# A nanobody against a Bursaphelenchus ubiquitin-like protein

The surface this nanobody covers runs from an exposed edge strand of the target across a group of hydrophobic side chains to the neighbouring helix, with loops along one side. The target is a ubiquitin-like domain-containing protein from Bursaphelenchus, and the sequence may be just one domain of it.

Target sequence: MKLLTPESLWNQQEHLEPTVKVPLYLRLPTDDIIRFSLFENQTIRPIYDVMTHQGLSLLDHKLLLQNPHCELEISRSTANMTLYELNIRPNEVIHVIRC

Starting nanobody: QVQLQESGGGLVAAGGSLRLSCAASGNTYIIDIMGWYRQAPGKERELVASITNGGSTKYADSVKGRFTISRDNAKNTVYLAMASLKPEDTAVYYCAAGLLLESSRGPGLYIPPQYWGQGTQVTVSS

Here is the predicted structure of the unmutated complex.
């Protein structure tokens, strides 16, 4: 298969070097907890996808991070930040809070 | 960031076979699980079969022994081989994929995947 085929280019663009797989907990406003894992070089957009999958409005919520404790606004620009850039640690509990 | 495209549906006589395909595109590197769900008219959507990146499979009791899920990681594609089809298998079949989510409400609590295809109709005539 040539490196420049659509399939090859797509795989190359999406082939991130394996990094640390980070387990995390997302605590919903109902106190339900959803556990899943993301790579540290991955953006946090999947966290927003999990929120909408659970029926939460992105416009009405924000995230509470632990290291350091801070509120993260939900936006297109923050969706592009990585776990590494946000210092999200393994088994961290990220809280979804209402605005 | 993940798009799913189903193909392979159609009309088939009872006892016949079909093979559904689902190609994933976008940020597929992060997908932990892929599978097939179906929804018959007036019924709730139900899991048919799923497969994890590690190759673990699950099947609904109603399809065990007749349906086989498989995957081609190089193509980010999953397949559902359906044999010995019955009129009761008539439904829209949806490909689904996403993170493997675990809920605090207990082990085995069903959480559907995050990304869904548009569905492909399978009609089994009597």
């Amino acid at each position: 298969m040539k490196l420049l085929t659509p399939e090859s280019l797509w795989n190359q663009q999406e082939h991130l070097e394996p990094t640390v797989k980070v387990p995390l907990y997302l605590r919903l406003p109902t106190d339900d907890i959803i556990r899943f894992s993301l790579f540290e070089n991955q953006t946090i957009r999947p966290i927003y996808d999990v929120m909408t999958h659970q029926g939460l409005s992105l416009l009405d919520h924000k995230l509470l991070l632990q290291n350091p404790h801070c509120e993260l606004e939900i936006s297109r620009s923050t969706a592009n930040m990585t776990l590494y850039e946000l210092n999200i640690r393994p088994n961290e509990v990220i809280h979804v809070i209402r605005c | 960031q993940v798009q799913l495209q189903e193909s392979g549906g159609g009309l088939v006589a009872a006892g016949g076979s079909l093979r559904l395909s689902c190609a994933a595109s976008g940020n597929t590197y992060i997908i932990d699980i892929m599978g097939w769900y179906r929804q018959a008219p007036g019924k709730e959507r139900e899991l048919v079969a799923s497969i994890t990146n590690g190759g673990s499979t699950k099947y609904a009791d109603s399809v065990k022994g007749r349906f086989t899920i498989s995957r081609d990681n190089a193509k980010n594609t999953v397949y559902l081989a359906m044999a010995s089809l019955k009129p009761e298998d008539t439904a829209v079949y949806y490909c689904a994929a996403g993170l493997l989510l675990e809920s605090s409400r207990g082990p085995g609590l069903y959480i559907p995947p995050q990304y869904w295809g548009q569905g492909t109709q399978v009609t089994v005539s009597s």

The structures and outcomes here are computed predictions, judged at the interface, and none is measured. Numbering is sequential along each chain, with no antibody numbering scheme.

At the start, CDR3 makes most of the contacts. Its Glu102 and Ser104 pair backbone to backbone with target Arg35 and Ile33, and Glu102 also forms a salt bridge with Arg35. Binder Leu99 and Leu101 lie on the hydrophobic group, while the end of the loop meets the helix at target Asp49 and His53. CDR1 reaches target Lys21, Phe39 and Gln42. Each mutant is built on the best design so far, the incumbent, and compared with it.

## The ends of the CDR3 contact and the CDR1 flank

Tyr115→Leu comes out as affinity-reducing in the prediction. Binder Tyr115, at the end of CDR3, rests against target Asp49 and hydrogen bonds to it. Leucine has no polar group to offer and makes no lasting contact. The nanobody shifts, gaining CDR1 contacts with target His15, Leu16 and Glu17 but losing the hold of its Ser104 on Ile33. The cost may lie in that rearrangement as much as in the missing hydrogen bond.

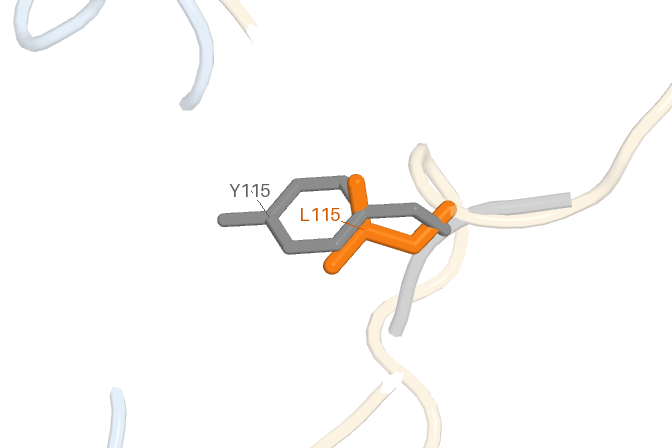
Tyr115→Leu, with the old binder laid onto the new pose and no target residue near enough to draw; close-ups show the old side chain in gray, the new one in orange and target residues in blue. Throughout, dashed lines are the polar contacts of just the one model drawn; some don't hold up in repeat predictions, and the text doesn't count them.

The likely effect of Arg105→Ile is much weaker binding. In CDR3, Arg105 lies against target Asp32 and forms a salt bridge with it. With isoleucine, the model finds no reliable placement for the nanobody. A short, branched hydrocarbon is plausibly a poor replacement for a long, positive side chain beside a carboxylate.

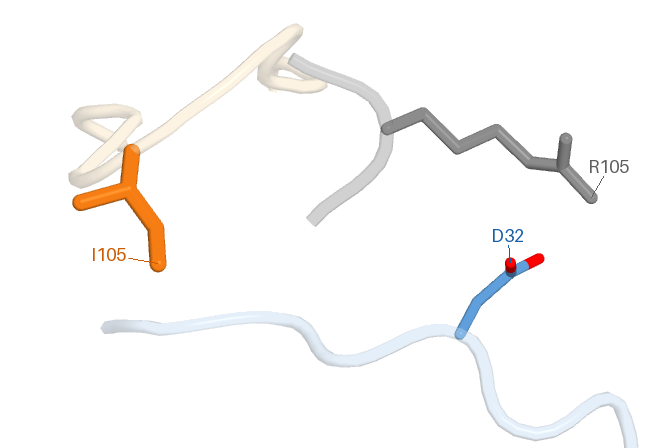
Arg105→Ile beside target Asp32, with the mutant laid onto the earlier design's pose.

Against the incumbent, Gly26→Phe ranks far lower for predicted binding. This CDR1 glycine has no persistent target contact, and the mutant has no trustworthy pose, so contacts do not explain the drop. The loop may need glycine's backbone freedom, or may lack room for a ring.

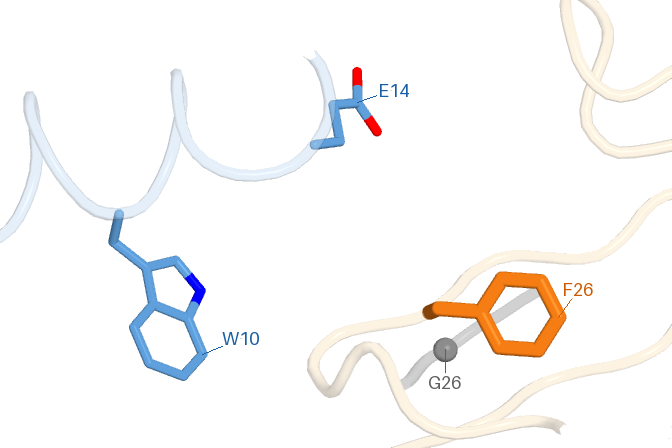
Gly26→Phe, with target Trp10 and Glu14.

For Asp32→Ile/Tyr115→Phe, the model indicates severely impaired binding. The binder's own Asp32, in CDR1, makes a salt bridge with target Lys21, and isoleucine removes the charge. Phenylalanine keeps the ring at 115 but lacks the hydroxyl suited to bonding with target Asp49. No convincing complex forms, and either change could be responsible.

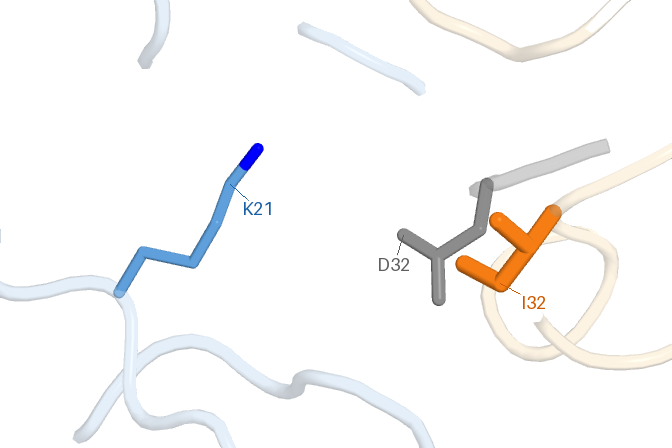
Binder Asp32→Ile, with target Lys21.

Tyr115→Asn is predicted to leave binding about the same. Like leucine, asparagine gives up target Asp49, the pose moves, and binder Ser104 loses Ile33. This time, though, binder Tyr110 settles against Asp49 and His53, which may compensate. Tyrosine at 115 therefore looks dispensable, with the result depending on how the interface resettles. The starting design remains the incumbent.

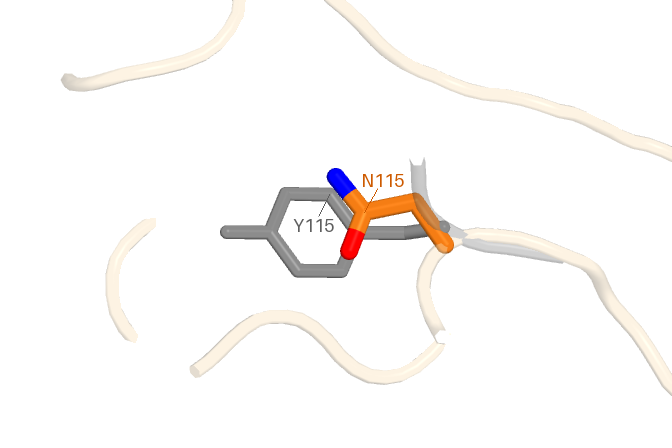
Tyr115→Asn, with the old binder laid onto the new pose and no target residue close enough to show.

## The hydrophobic patch and the helix face

Ile30→Val/Leu99→Phe is marked as strongly affinity-reducing by the model. Binder Ile30 in CDR1 leans on target Gln42, and Leu99 in CDR3 sits on Phe36 and Leu38. One side chain shrinks and the other grows, and the pose becomes uncertain. Preserving hydrophobic character is not enough for this pair, though the two effects cannot be separated.

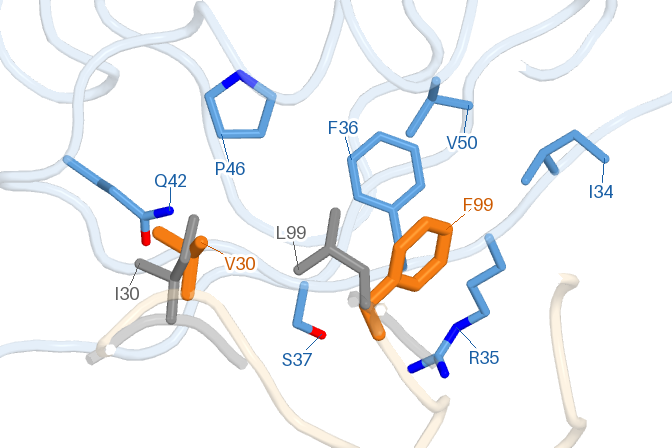
Ile30→Val/Leu99→Phe laid onto the earlier pose, with target residues including Phe36, Ser37 and Gln42.

With Pro112→Leu, binding is expected to get stronger. The CDR3 proline engages the target through a hydrogen bond from its backbone to His53. Leucine instead lays its side chain across Asp49, Val50 and His53, which are neighbours on one face of the helix. Binder Tyr110 also comes to rest on His53 and hydrogen bonds to Gln54. The gain probably reflects better coverage of the helix, with leucine suiting the nonpolar Val50. This mutant becomes the incumbent.

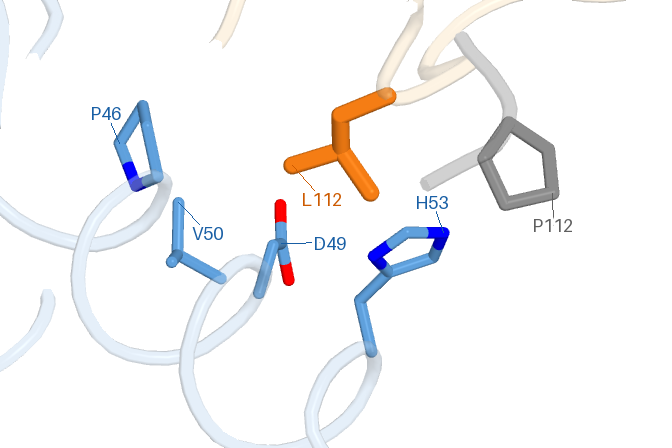
Pro112→Leu against target Pro46, Asp49, Val50 and His53, with the old binder laid onto the new pose.

Compared with that incumbent, Leu99→Val/Leu112→Asp falls far behind in predicted binding. Binder Leu99 now rests on target Leu38, and valine has less reach. Aspartate at 112 would put a negative charge beside target Asp49 and over Val50. Both are plausible reasons why the model cannot settle on a pose, but neither is tested alone.

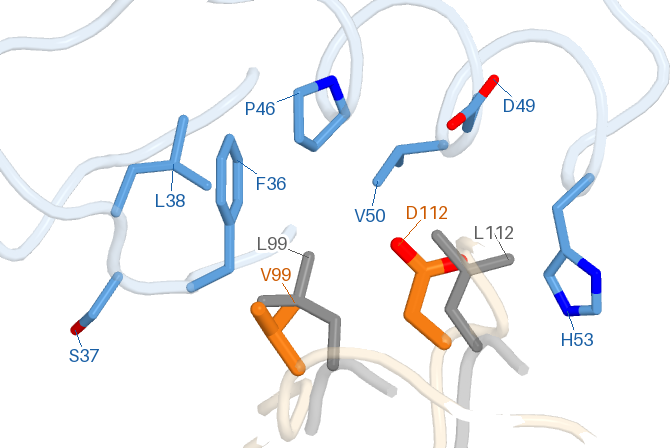
Leu99→Val/Leu112→Asp, with target residues including Leu38, Asp49, Val50 and His53.

The model reports essentially unaltered binding for Tyr110→His. The tyrosine's packing on target His53 and its hydrogen bond to Gln54 dwindle to glancing contact with the smaller ring. Meanwhile binder Gln114 picks up a hydrogen bond to Asp49, perhaps offsetting the loss. The incumbent keeps Tyr110.

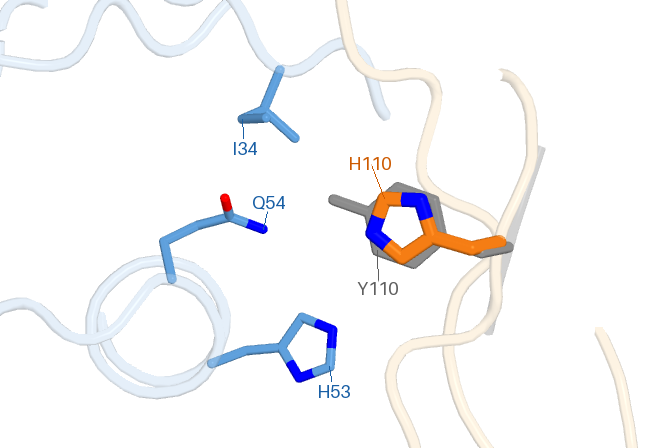
Tyr110→His, with target Ile34, His53 and Gln54.

Ile30→Tyr/Leu112→Trp greatly weakens predicted binding. Large aromatics replace the binder's aliphatic contacts with target Gln42 and with Asp49, Val50 and His53. No dependable pose emerges. Crowding at either site is a reasonable guess.

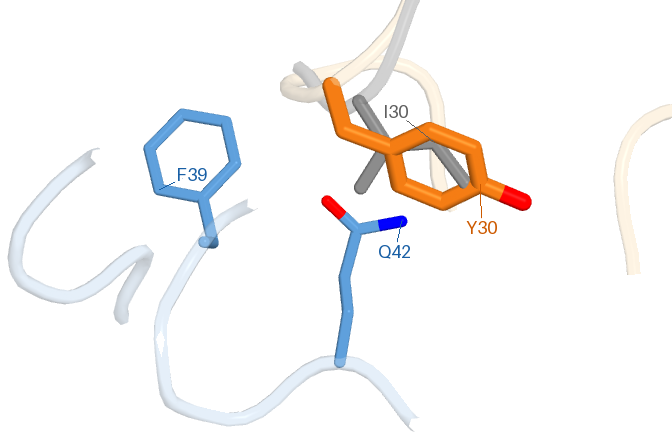
Ile30→Tyr near target Phe39 and Gln42, with the mutant laid onto the earlier pose.

## The edge strand and the side chains around it

Leu99→Phe/Ser104→Gly registers as strongly affinity-reducing in the model. The phenylalanine extends beyond leucine's contact with target Leu38 to Lys21, Ser37 and Phe39. Glycine keeps the backbone pairing with target Ile33 but loses serine's packing and additional hydrogen bond there.

The nanobody also moves. Its Ile30 gains a backbone hydrogen bond to Lys21 but leaves Gln42, Tyr29 leaves Phe39, and Tyr110 comes off His53. Extra contacts at one position can evidently accompany a poorer interface overall.

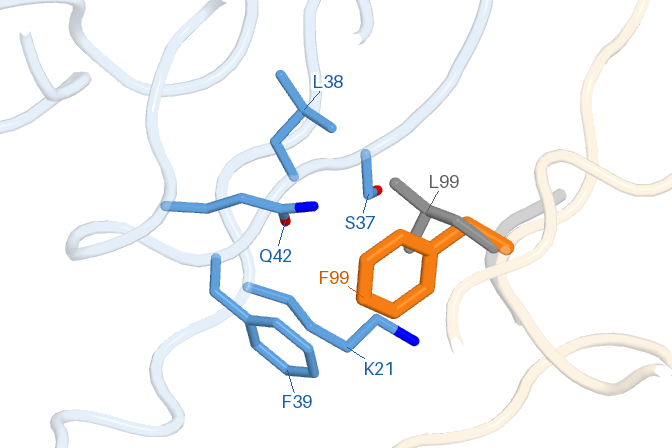
Leu99→Phe with target Lys21, Ser37, Leu38, Phe39 and Gln42, the old binder laid onto the new pose.

Ser103→His probably makes binding neither stronger nor weaker. This CDR3 serine only brushes target Ile33 and Ile34, whereas histidine lies against Asp32 and Ile34 and hydrogen bonds to Gln54. The added contacts bring no clear predicted benefit, possibly because burying a polar ring costs about what it earns. Serine stays.

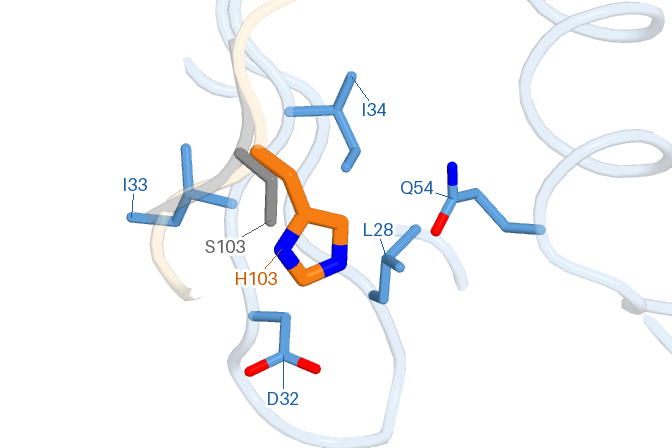
Ser103→His, with target Leu28, Asp32, Ile33, Ile34 and Gln54.

Leu101→Val/Leu112→His ranks well below the incumbent, with a large predicted loss of binding. Binder Leu101 nestles among target Ile34, Phe36 and Val50, where strand meets helix, and the shorter valine only grazes them. Histidine at 112 retains leucine's three partners, Asp49, Val50 and His53. The visible loss is at 101, although a more polar side chain at 112 could contribute.

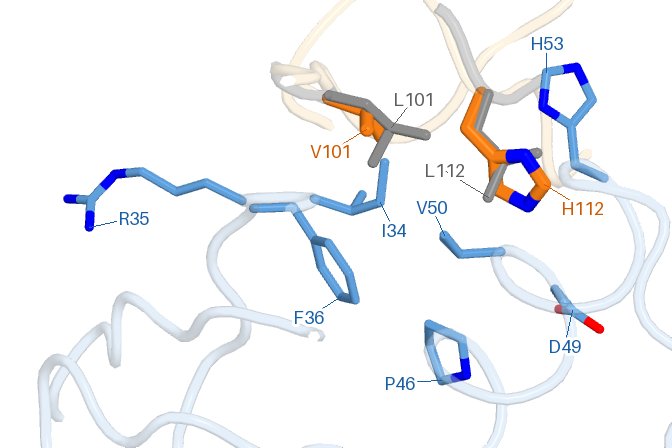
Leu101→Val/Leu112→His, with target residues including Ile34, Phe36, Asp49, Val50 and His53.

The prediction for Leu100→Pro/Ser104→Arg is badly impaired binding. Binder Leu100 has only marginal contact with target Arg35 and Phe36, but proline would constrain the backbone leading into the strand pairing. Arginine puts a long side chain where the compact Ser104 fits against target Ile33. Either could disturb this stretch of CDR3, and the model gives no credible pose.

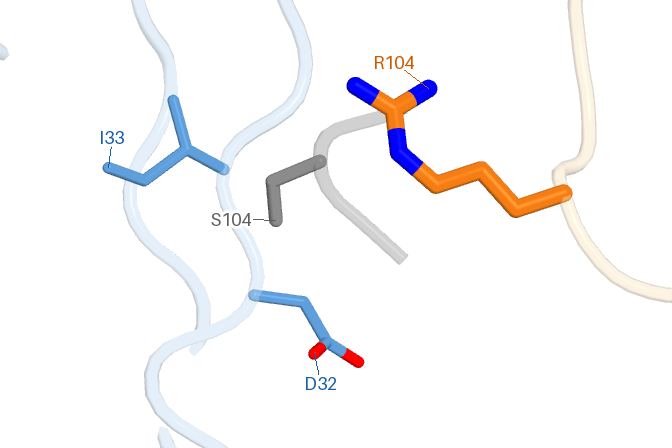
Ser104→Arg by target Asp32 and Ile33, with the mutant laid onto the earlier pose.

## The helix face and the outer contacts

Leu99→Phe/Leu112→Asp is expected to weaken binding sharply. It adds bulk at the contact with target Leu38 and brings a carboxylate toward target Asp49, and again the placement is unresolved. Each mutation has already appeared in a pair with a poor prediction, which casts suspicion on both without isolating either.

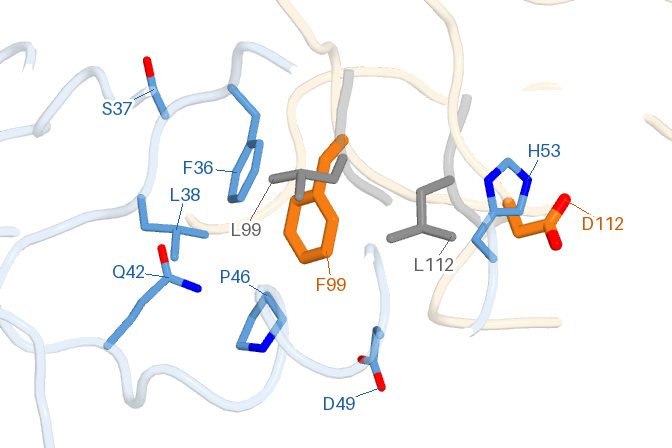
Leu99→Phe/Leu112→Asp laid onto the earlier pose, with target residues including Phe36, Leu38, Asp49 and His53.

The computed verdict on Tyr29→Leu/Leu112→Tyr is a large reduction in affinity. In CDR1, Tyr29 lies against target Pro18 and Phe39, both good partners for an aromatic ring, while leucine scarcely reaches Phe39. Tyrosine at 112 keeps Asp49 and His53 but misses Val50, and binder Tyr110 loses its packing on His53. Contacts thin out on both sides of the interface, so both mutations may matter.

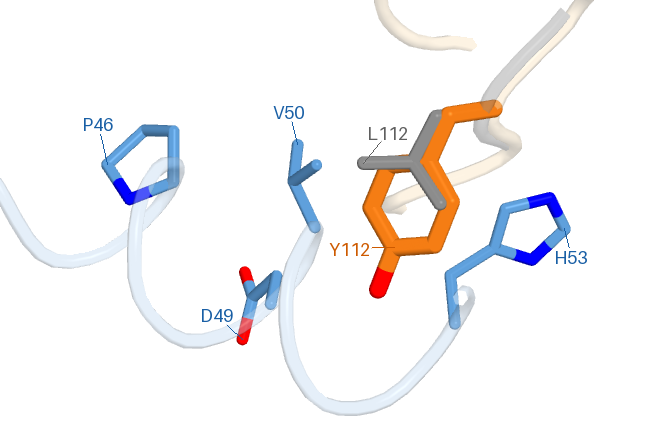
Leu112→Tyr, with target Pro46, Asp49, Val50 and His53.

Arg105→Lys/Leu109→Pro is likely to make binding stronger. Lysine still lies against target Asp32 and keeps the positive charge, though the salt bridge is no longer seen. Position 109, also in CDR3, has no sustained target contact as either leucine or proline. The contacts do not explain the gain. Proline might stiffen the loop in a useful shape, but neither mutation can be credited alone. Both go into the new incumbent.

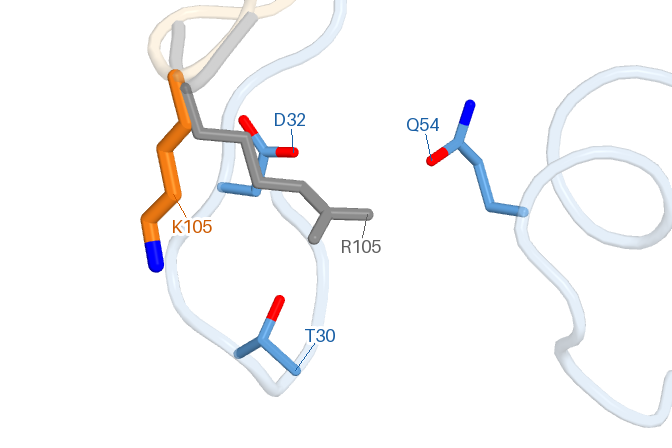
Arg105→Lys, with target Thr30, Asp32 and Gln54.

## The junction of strand and helix

Set against this incumbent, Leu101→Val ranks lower for predicted binding. Leucine contacts target Ile34, Phe36 and Val50, whereas valine skims Ile34, Arg35 and Phe36 and loses Val50. Binder Leu99 picks up Phe36, apparently without making up the difference. As a single mutation, this is direct support for the idea that the site needs leucine's reach as well as its hydrophobicity.

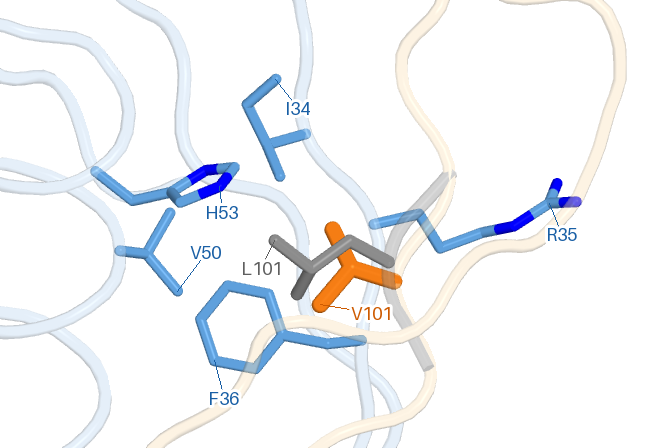
Leu101→Val, with target Ile34, Arg35, Phe36, Val50 and His53.

For Leu101→Ser/Ser104→Thr, the model returns much poorer binding. Threonine preserves all of serine's interactions with target Ile33, but the small, polar Ser101 hardly meets the hydrophobic cluster that leucine covered. The pose shifts, bringing binder Ile30 to Lys21 and Leu99 to Lys21 and Ser37. Binder Tyr29 loses Glu17 and Phe39, and Ile30 loses Gln42. Given the valine result, position 101 is the likelier cause, though threonine is not cleared.

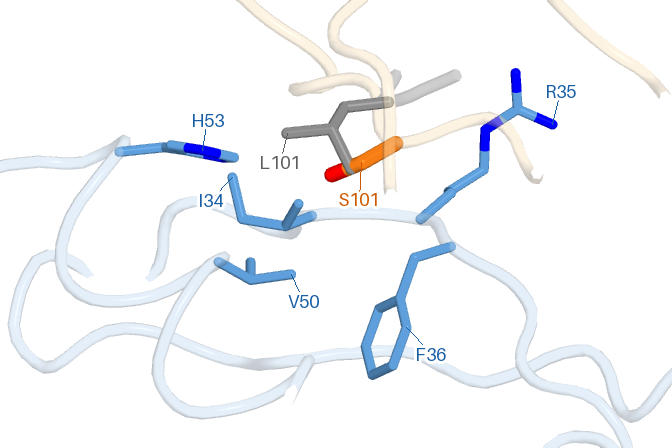
Leu101→Ser, with target Ile34, Arg35, Phe36, Val50 and His53.

## What this surface asks of a binder

The best design overall carries Pro112→Leu/Arg105→Lys/Leu109→Pro. It is predicted to bind far better than the starting nanobody, and its interface is modelled with confidence.

Final nanobody: QVQLQESGGGLVAAGGSLRLSCAASGNTYIIDIMGWYRQAPGKERELVASITNGGSTKYADSVKGRFTISRDNAKNTVYLAMASLKPEDTAVYYCAAGLLLESSKGPGPYILPQYWGQGTQVTVSS

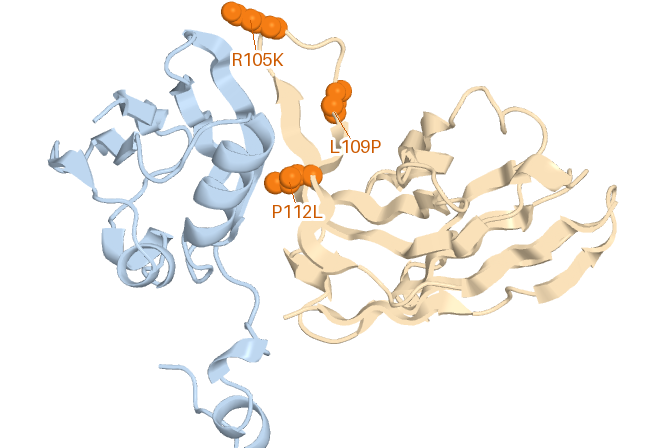
The whole final complex, with the target in pale blue, the binder in pale orange and the side chains that differ from the start as orange spheres.

The predictions favor a CDR3 that pairs with the edge strand while covering the adjacent hydrophobic surface. Leucine at binder position 101 reaches target Ile34, Phe36 and Val50, and leucine at 112 spans Asp49, Val50 and His53. These two have the clearest support from single mutations. Leu99 on target Leu38 also looks worth keeping, although it is only changed in pairs.

Along the strand, the favored design keeps Glu102 paired with target Arg35 and a small hydroxyl side chain at 104 against Ile33. A long, positive residue at 105 suits target Asp32, even without a stable salt bridge, and lysine there is favored together with Pro109. In CDR1, the design retains Asn27 on target His15 and Leu16, an aromatic Tyr29 on Pro18 and Phe39, an aliphatic Ile30 on Phe39 and Gln42, and an acidic Asp32 opposite Lys21. Binder positions 103, 110 and 115 each tolerate a polar substitution with little predicted change.

The predictions argue against shortening Leu101, replacing Gly26 with phenylalanine, or putting isoleucine at 105 or leucine at 115. With less certainty, since the evidence comes from double mutants, they also disfavor phenylalanine or valine at 99, acidic or aromatic side chains at 112, and proline at 100 or glycine or arginine at 104 along the strand pairing.